Redesigning a minibinder for a Knr4/Smi1-like protein

A glutamine sits in a tight turn between two strands of our target, a Knr4/Smi1-like domain-containing protein from Chitinophaga. Around it lie tyrosines, glutamates and glycine-containing loops, and facing it is a helical minibinder of 73 residues.

Target sequence: MNSILQINDVYDIASYLKGKGMELEPCTADEVISLEDHFKLTLPQVYKDFLLLMGRGAGSYMRGTNVFYKDIFLLSSYAEETIRESNLKPLPSDAFVFWMHQGYIYAYFVMGSDNPPVTVFYESGEIIEFNTLFEFLKSELHLDGFVNIVG

Starting binder: MSIISKEDLEKILKMAKEENPDYFEIRLLIKRLVKNKETAQQLQKFVLENGLKEQAEAVAFFYKKLEKEKAKQ

Modelled complex:
């Protein structure tokens, strides 16, 4: 049994979650296409991988957030309302809001990369940035004692 | 003096017990129901009794925001 956890991509996240007994519910390829058609955009590959692995559910992973397929269509409008009500900085024109916690925290990325940076903003105006979408998704595992492997 | 109806309290609980709750709509309903100290206390007690800790924090947040607005008057 390997005692050192190595999570280097979204497929590793999926394997970890399955090992913890989570039931992963993937989007279909048609559902991913529907998202791209609805929003008139091409989604980053890491995000499409997330959707195709667990886009409709992942057990307790990210429970308490709105991040799964049914939610995605509403998140931009919720984020825009929060921005307006709290007089926050407008989203970039090419932002895609993919995650919300409890109606007061939102995460987005912009197009142009397979694994784009993520900006998290609070209704308070606080900003937290992640270097990549993968790093954001990994952080949501909330691993205590996780050892970073230096390549 | 407003008291939150049983129907509105049960609506919050029903929404929160859905398989995939819409947490924005729940928070929006909480905002609308917190009108004074009495409604805030009633709502917070109810959501805490039902294990809805994030919703209890939302109640406190909106009540504090309401009190700040009154102090500016």

Every structure and binding effect described here is computed, not measured. Each variant makes changes to the binder and is compared with the reference, the best design up to that point.

With Phe24Pro and Glu54Asn, the modelled interaction gets much weaker, and no reliable placement emerges. In the reference, Phe24 rests against the target's Tyr78, Glu81 and Met100, while Glu54 hydrogen-bonds to its His101 and touches that glutamine, Gln102. Proline removes a ring and may distort helix 2, and asparagine shortens the reach from helix 4. Either could be responsible.

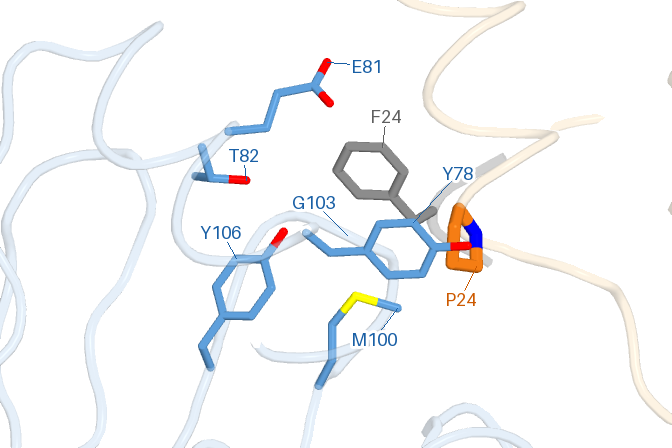
Phe24Pro laid onto the reference pose near target Tyr78, Glu81 and Met100, with the old side chain gray, the new one orange and target residues blue. These views use one predicted model apiece and draw its polar contacts as dashes; the description keeps to bonds found in a majority of the models.

Arg27Tyr with Lys65Met is predicted to boost binding greatly. Tyr27 keeps arginine's contacts with the target's Gly103 and Tyr104, and trades a salt bridge to Glu123 for packing and a hydrogen bond. Met65 lies against target Glu123 and Ser124, where lysine had no steady partner. The binder shifts: its Lys31 pairs with Glu123 and its Lys37 reaches target Gly151, while its loop at 20 to 22 loses hydrogen bonds. Broader packing plausibly helps, though the credit cannot be divided. This becomes the reference.

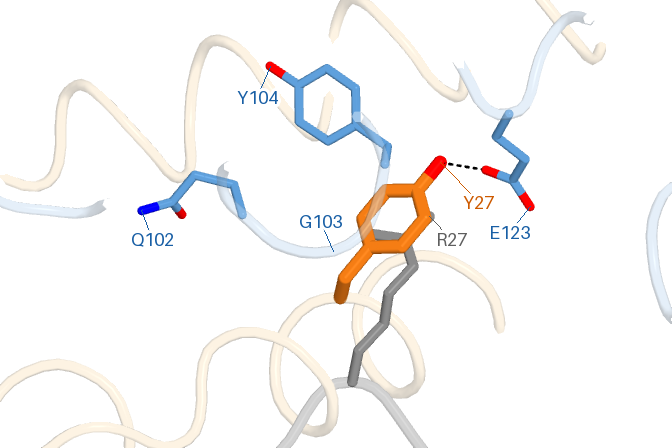
Arg27Tyr beside target Gln102, Gly103, Tyr104 and Glu123.

Gln41Asp is computed to be strongly unfavorable, leaving the binder's position uncertain. From helix 3, Gln41 touches the target's Val150 and hydrogen-bonds to its backbone. Aspartate is shorter and cannot donate a hydrogen bond, which probably makes it a poor substitute.

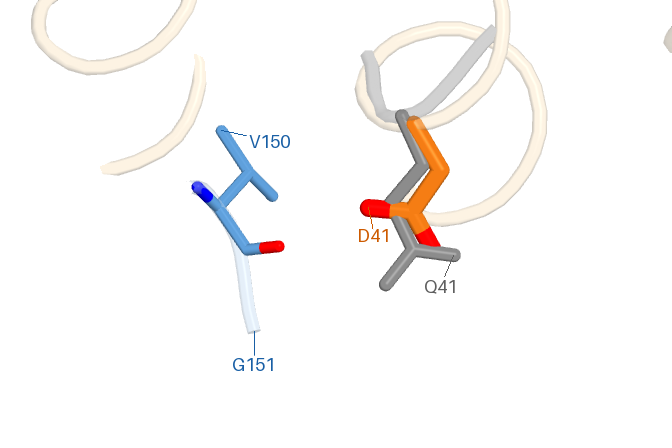
Gln41Asp overlaid on the reference pose, with target Val150 and Gly151.

Ala58Val is predicted to destabilize the complex severely, and no dependable arrangement is found. Ala58, in helix 4, sits against the target's Tyr104. A branched side chain may simply not fit there.

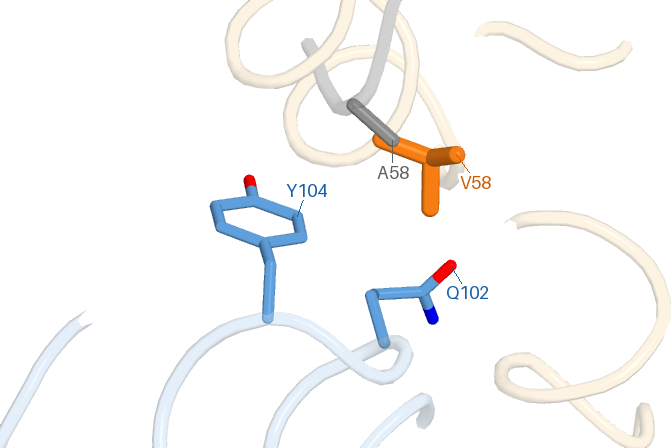
Ala58Val on the reference pose, next to target Gln102 and Tyr104.

Combining Tyr23Asn and Lys31Ala is predicted to diminish binding sharply, with no convincing docking. These helix 2 changes remove a ring lying on the target's Gly64 and Gln102 and a charge paired with its Glu123. Their separate costs are unknown.

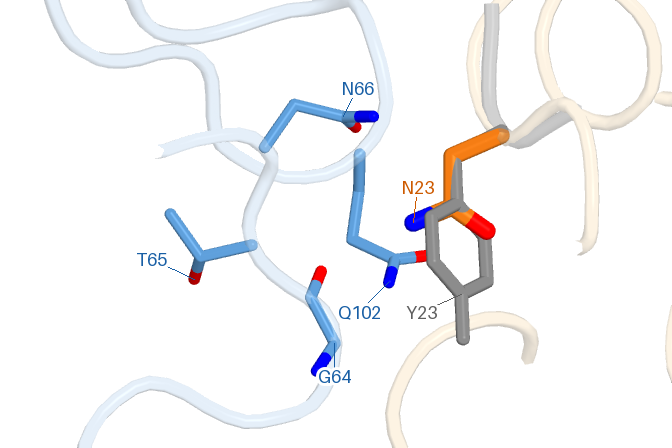
Tyr23Asn placed on the reference pose by target Gly64, Asn66 and Gln102.

Gln55Thr makes the modelled interaction far weaker, and the binder finds no clear position. Gln55 hydrogen-bonds from helix 4 to the target's Gln102, and in this reference the shorter threonine may be unable to replace that link.

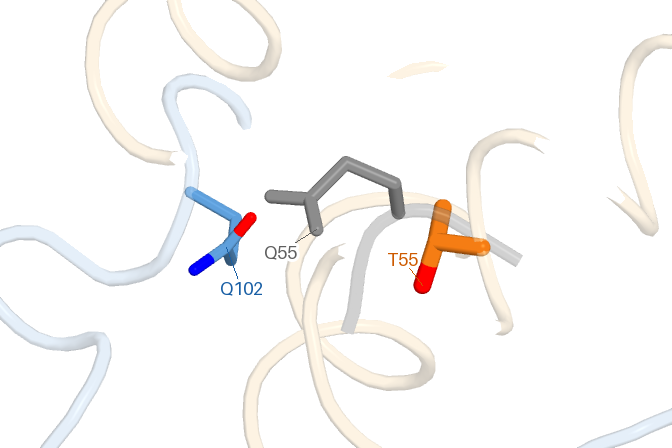
Gln55Thr superimposed on the reference pose beside target Gln102.

Gln55Arg is computed to be highly unfavorable, also without a trustworthy structure. Arginine has ample reach and can donate hydrogen bonds, so perhaps its bulk or charge is unwelcome beside the target's Gln102.

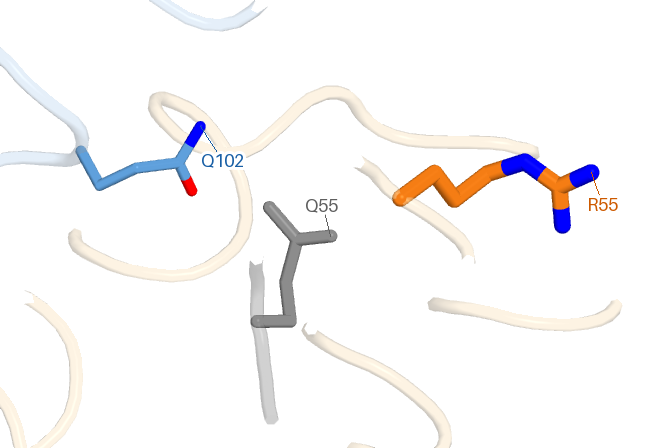
Gln55Arg and target Gln102, shown on the reference pose.

Tyr23Gln is predicted to destabilize the complex greatly, leaving the docking unresolved. This isolates the tyrosine lying on the target's Gly64 and Gln102. Glycine leaves its backbone exposed, and a flat ring likely covers it better than a flexible amide.

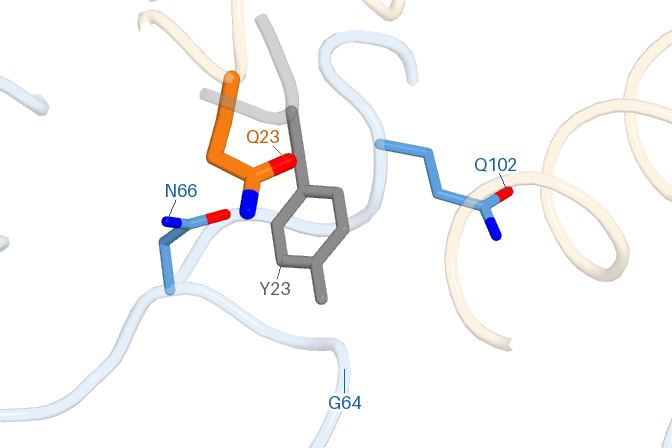
Tyr23Gln with target Gly64, Asn66 and Gln102.

For Tyr23Glu, the modelled interaction again gets much weaker and no pose is reliable. Since neutral glutamine also fares badly, losing the ring seems a better explanation than adding a charge.

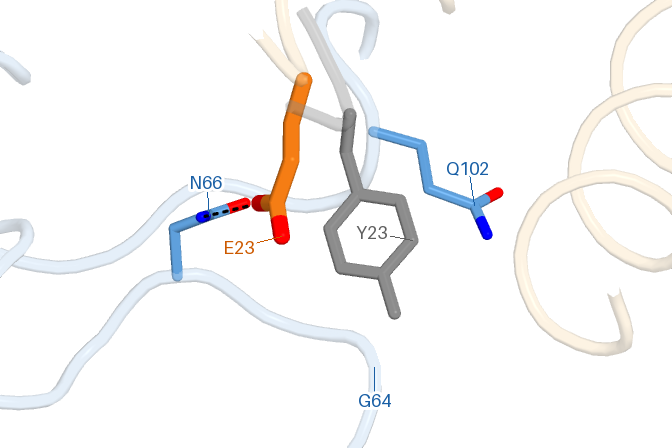
Tyr23Glu near target Gly64, Asn66 and Gln102.

Glu57Leu together with Ala58Ser is predicted to diminish binding. Like glutamate, Leu57 only grazes the target around Tyr104 and Val147, and Ser58 retains alanine's contact with Tyr104. The losses appear in helix 3, where Lys37 gives up its hydrogen bond to target Gly151 and Gln44 leaves target Ile149 and Val150. The local contacts do not explain why.

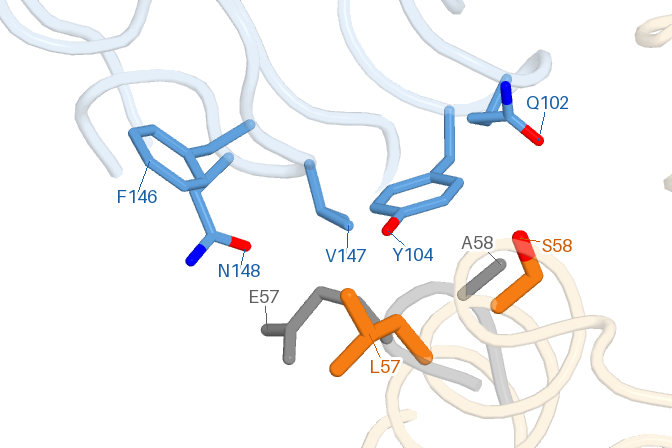
Glu57Leu and Ala58Ser among target Tyr104, Phe146, Val147 and Asn148.

Ala58Arg is computed to be very unfavorable, yielding no credible placement. As with valine, the likely trouble is too little room against the target's Tyr104.

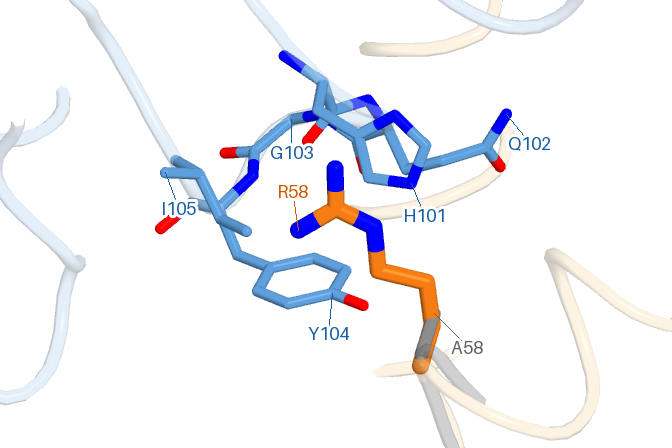
Ala58Arg laid over the reference pose by target Gln102, Gly103 and Tyr104.

Leu48Lys plus Phe61Arg is predicted to destabilize the complex heavily, and its geometry becomes uncertain. Leu48 in helix 3 meets the target's Val147, while Phe61 in helix 4 nestles among its Tyr104, Tyr122, Glu123 and Ser124. Both changes put charge where nonpolar groups were packed, and either may be costly.

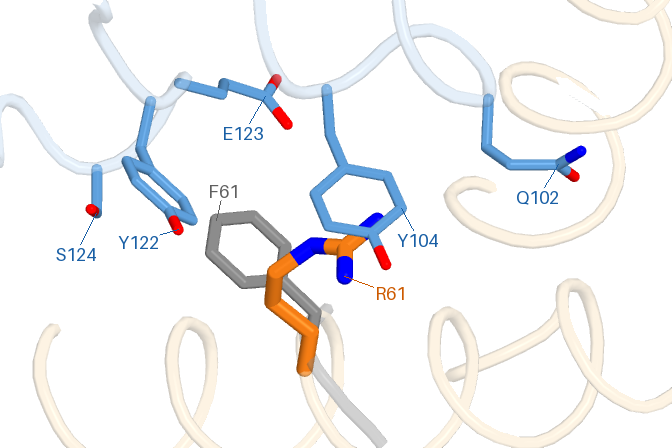
Phe61Arg on the reference pose, with target Tyr104, Tyr122, Glu123 and Ser124.

With Leu28Phe, the modelled interaction gets far weaker. Leu28, in helix 2, only brushes the target's Glu81, and phenylalanine makes no lasting contact. Binder residues Lys37 and Gln41 also lose their hydrogen bonds to the target's tail. The ring offers the glutamate little, though the size of the drop is hard to explain locally.

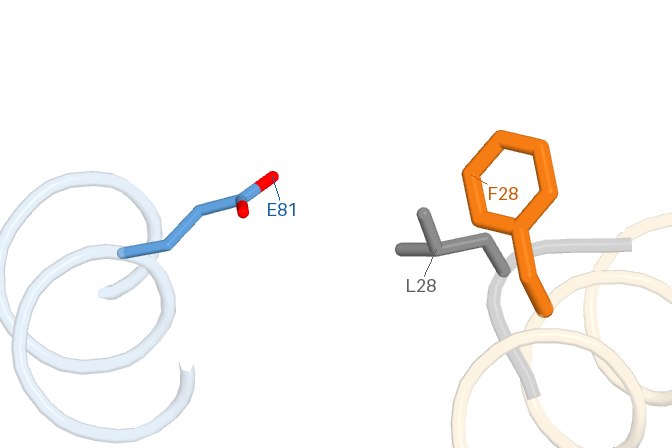
Leu28Phe alongside target Glu81.

Leu28Arg is predicted to boost binding. Arginine turns that glancing contact into a salt bridge with the target's Glu81, and the binder's Lys31 gains one with Glu85. A long, positive side chain appears well matched to this acidic helix. This is the new reference.

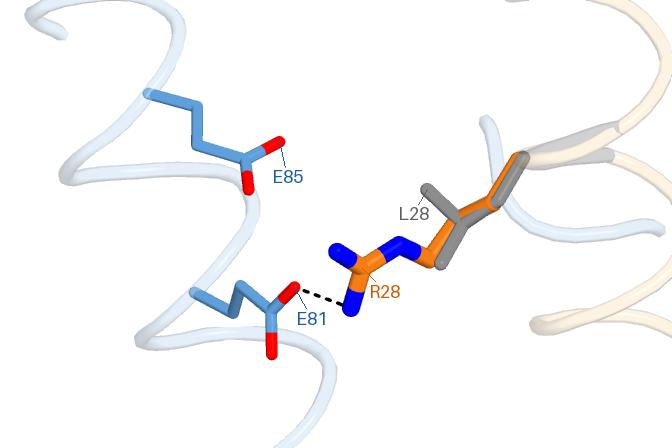
Leu28Arg with target Glu81 and Glu85.

Gln55Thr, now made with Arg28 present, is predicted to stabilize the complex. Position 55 still links to the target's Gln102, this time through a backbone hydrogen bond. The binder's Asn20, Pro21 and Asp22 recover hydrogen bonds to target Asp71, Asn66 and Tyr78 respectively, while its Glu54 loses the one to His101. Only Arg28 separates this variant from the earlier threonine one, so the effect seems to depend on context, perhaps on how firmly helix 2 is held. The change is carried forward.

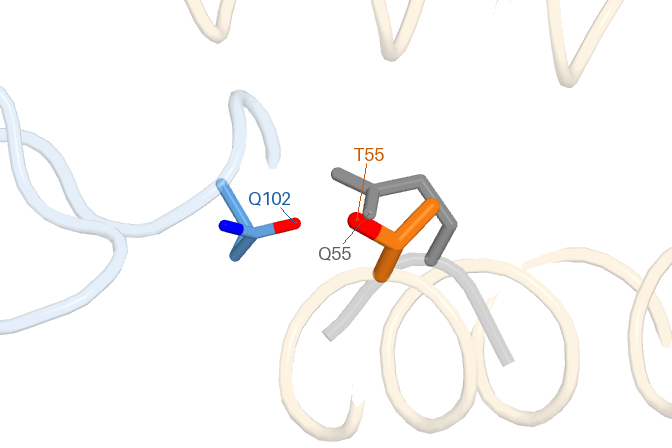
Gln55Thr next to target Gln102.

Phe24Tyr with Met65Pro is computed to be strongly unfavorable. Tyr24 keeps phenylalanine's contacts with the target's Tyr78, Glu81 and Met100, but Pro65 loses methionine's with Glu123 and Ser124. The binder moves, bringing helix 3 to target Gln102, Tyr104 and Glu123, while its Asn20 and Pro21 lose their hydrogen bonds. Proline may disturb helix 4, although the added hydroxyl could also contribute.

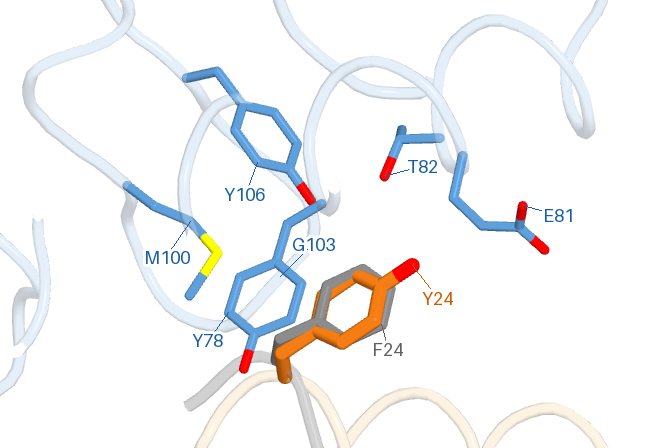
Phe24Tyr among target Tyr78, Glu81, Thr82 and Met100.

Tyr23Asn paired with Leu48Met is predicted to diminish binding greatly, and no placement is convincing. Tyr23 in this reference covers the target's Gly64, Thr65, Asn66 and Gln102, with a backbone hydrogen bond to Asn66. Losing its ring fits the earlier results, but replacing leucine against target Val147 may matter too.

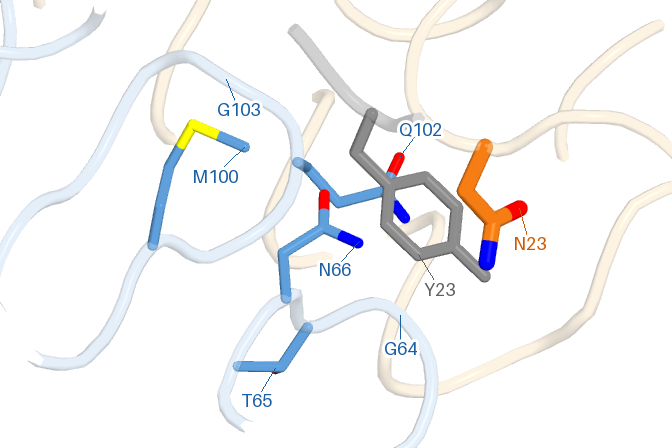
Tyr23Asn overlaid on the reference pose near target Gly64, Thr65, Asn66 and Gln102.

With Asn20Tyr and Met65Lys, the modelled interaction gets weaker. In the binder's loop, Tyr20 leans on the target's Lys70 in place of asparagine's hydrogen bond to Asp71. Lys65 touches target Glu123 and forms a salt bridge with it, but lacks methionine's contact with Ser124. The new contacts apparently do not repay the old, and neither change can be singled out.

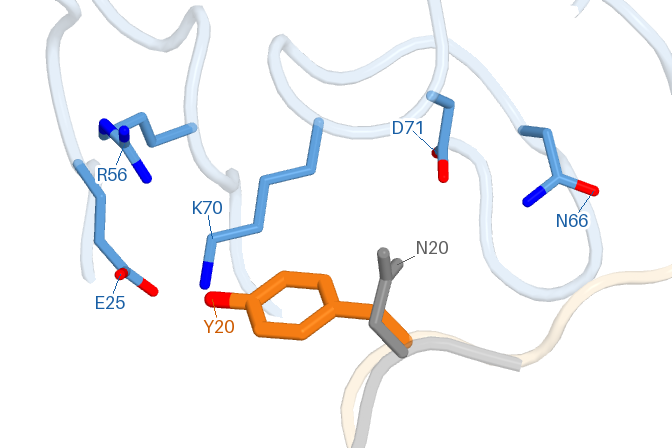
Asn20Tyr near target Asn66, Lys70 and Asp71.

The best design overall carries Arg27Tyr, Leu28Arg, Gln55Thr and Lys65Met. It has a confidently modelled interface and is predicted to bind far better than the starting binder.

Final binder: MSIISKEDLEKILKMAKEENPDYFEIYRLIKRLVKNKETAQQLQKFVLENGLKETAEAVAFFYKMLEKEKAKQ

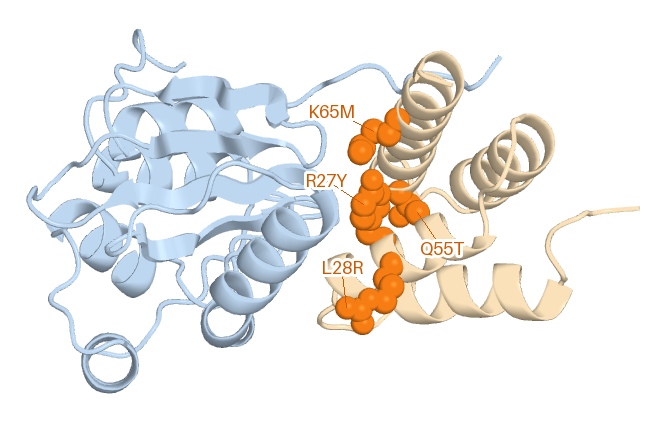
The final complex, with the target pale blue, the binder pale orange and side chains that differ from the start as orange spheres.

For this target, the predictions favor aromatic rings at the center of the interface. The evidence is clearest for the binder's Tyr23, over the target's Gly64 and Gln102, where glutamine and glutamate are poor replacements. Phe24 against target Tyr78 and Met100, and Tyr27 and Phe61 against target Tyr104 and Glu123, also look important, though they were only changed in pairs, as was Met65 nearby. Binder position 58 should stay small beside the target's Tyr104, with alanine preferred to valine or arginine.

Around the edges, the predictions favor well-matched polar groups: arginine rather than phenylalanine at binder position 28 for the target's Glu81, glutamine rather than aspartate at 41 for its Val150 backbone, and threonine at 55 for its Gln102, provided Arg28 is present. The binder's loop at 20 to 22 adds hydrogen bonds worth keeping. Helical prolines and charges in place of Leu48 and Phe61 appear only in paired variants with much weaker predicted binding, and are best avoided.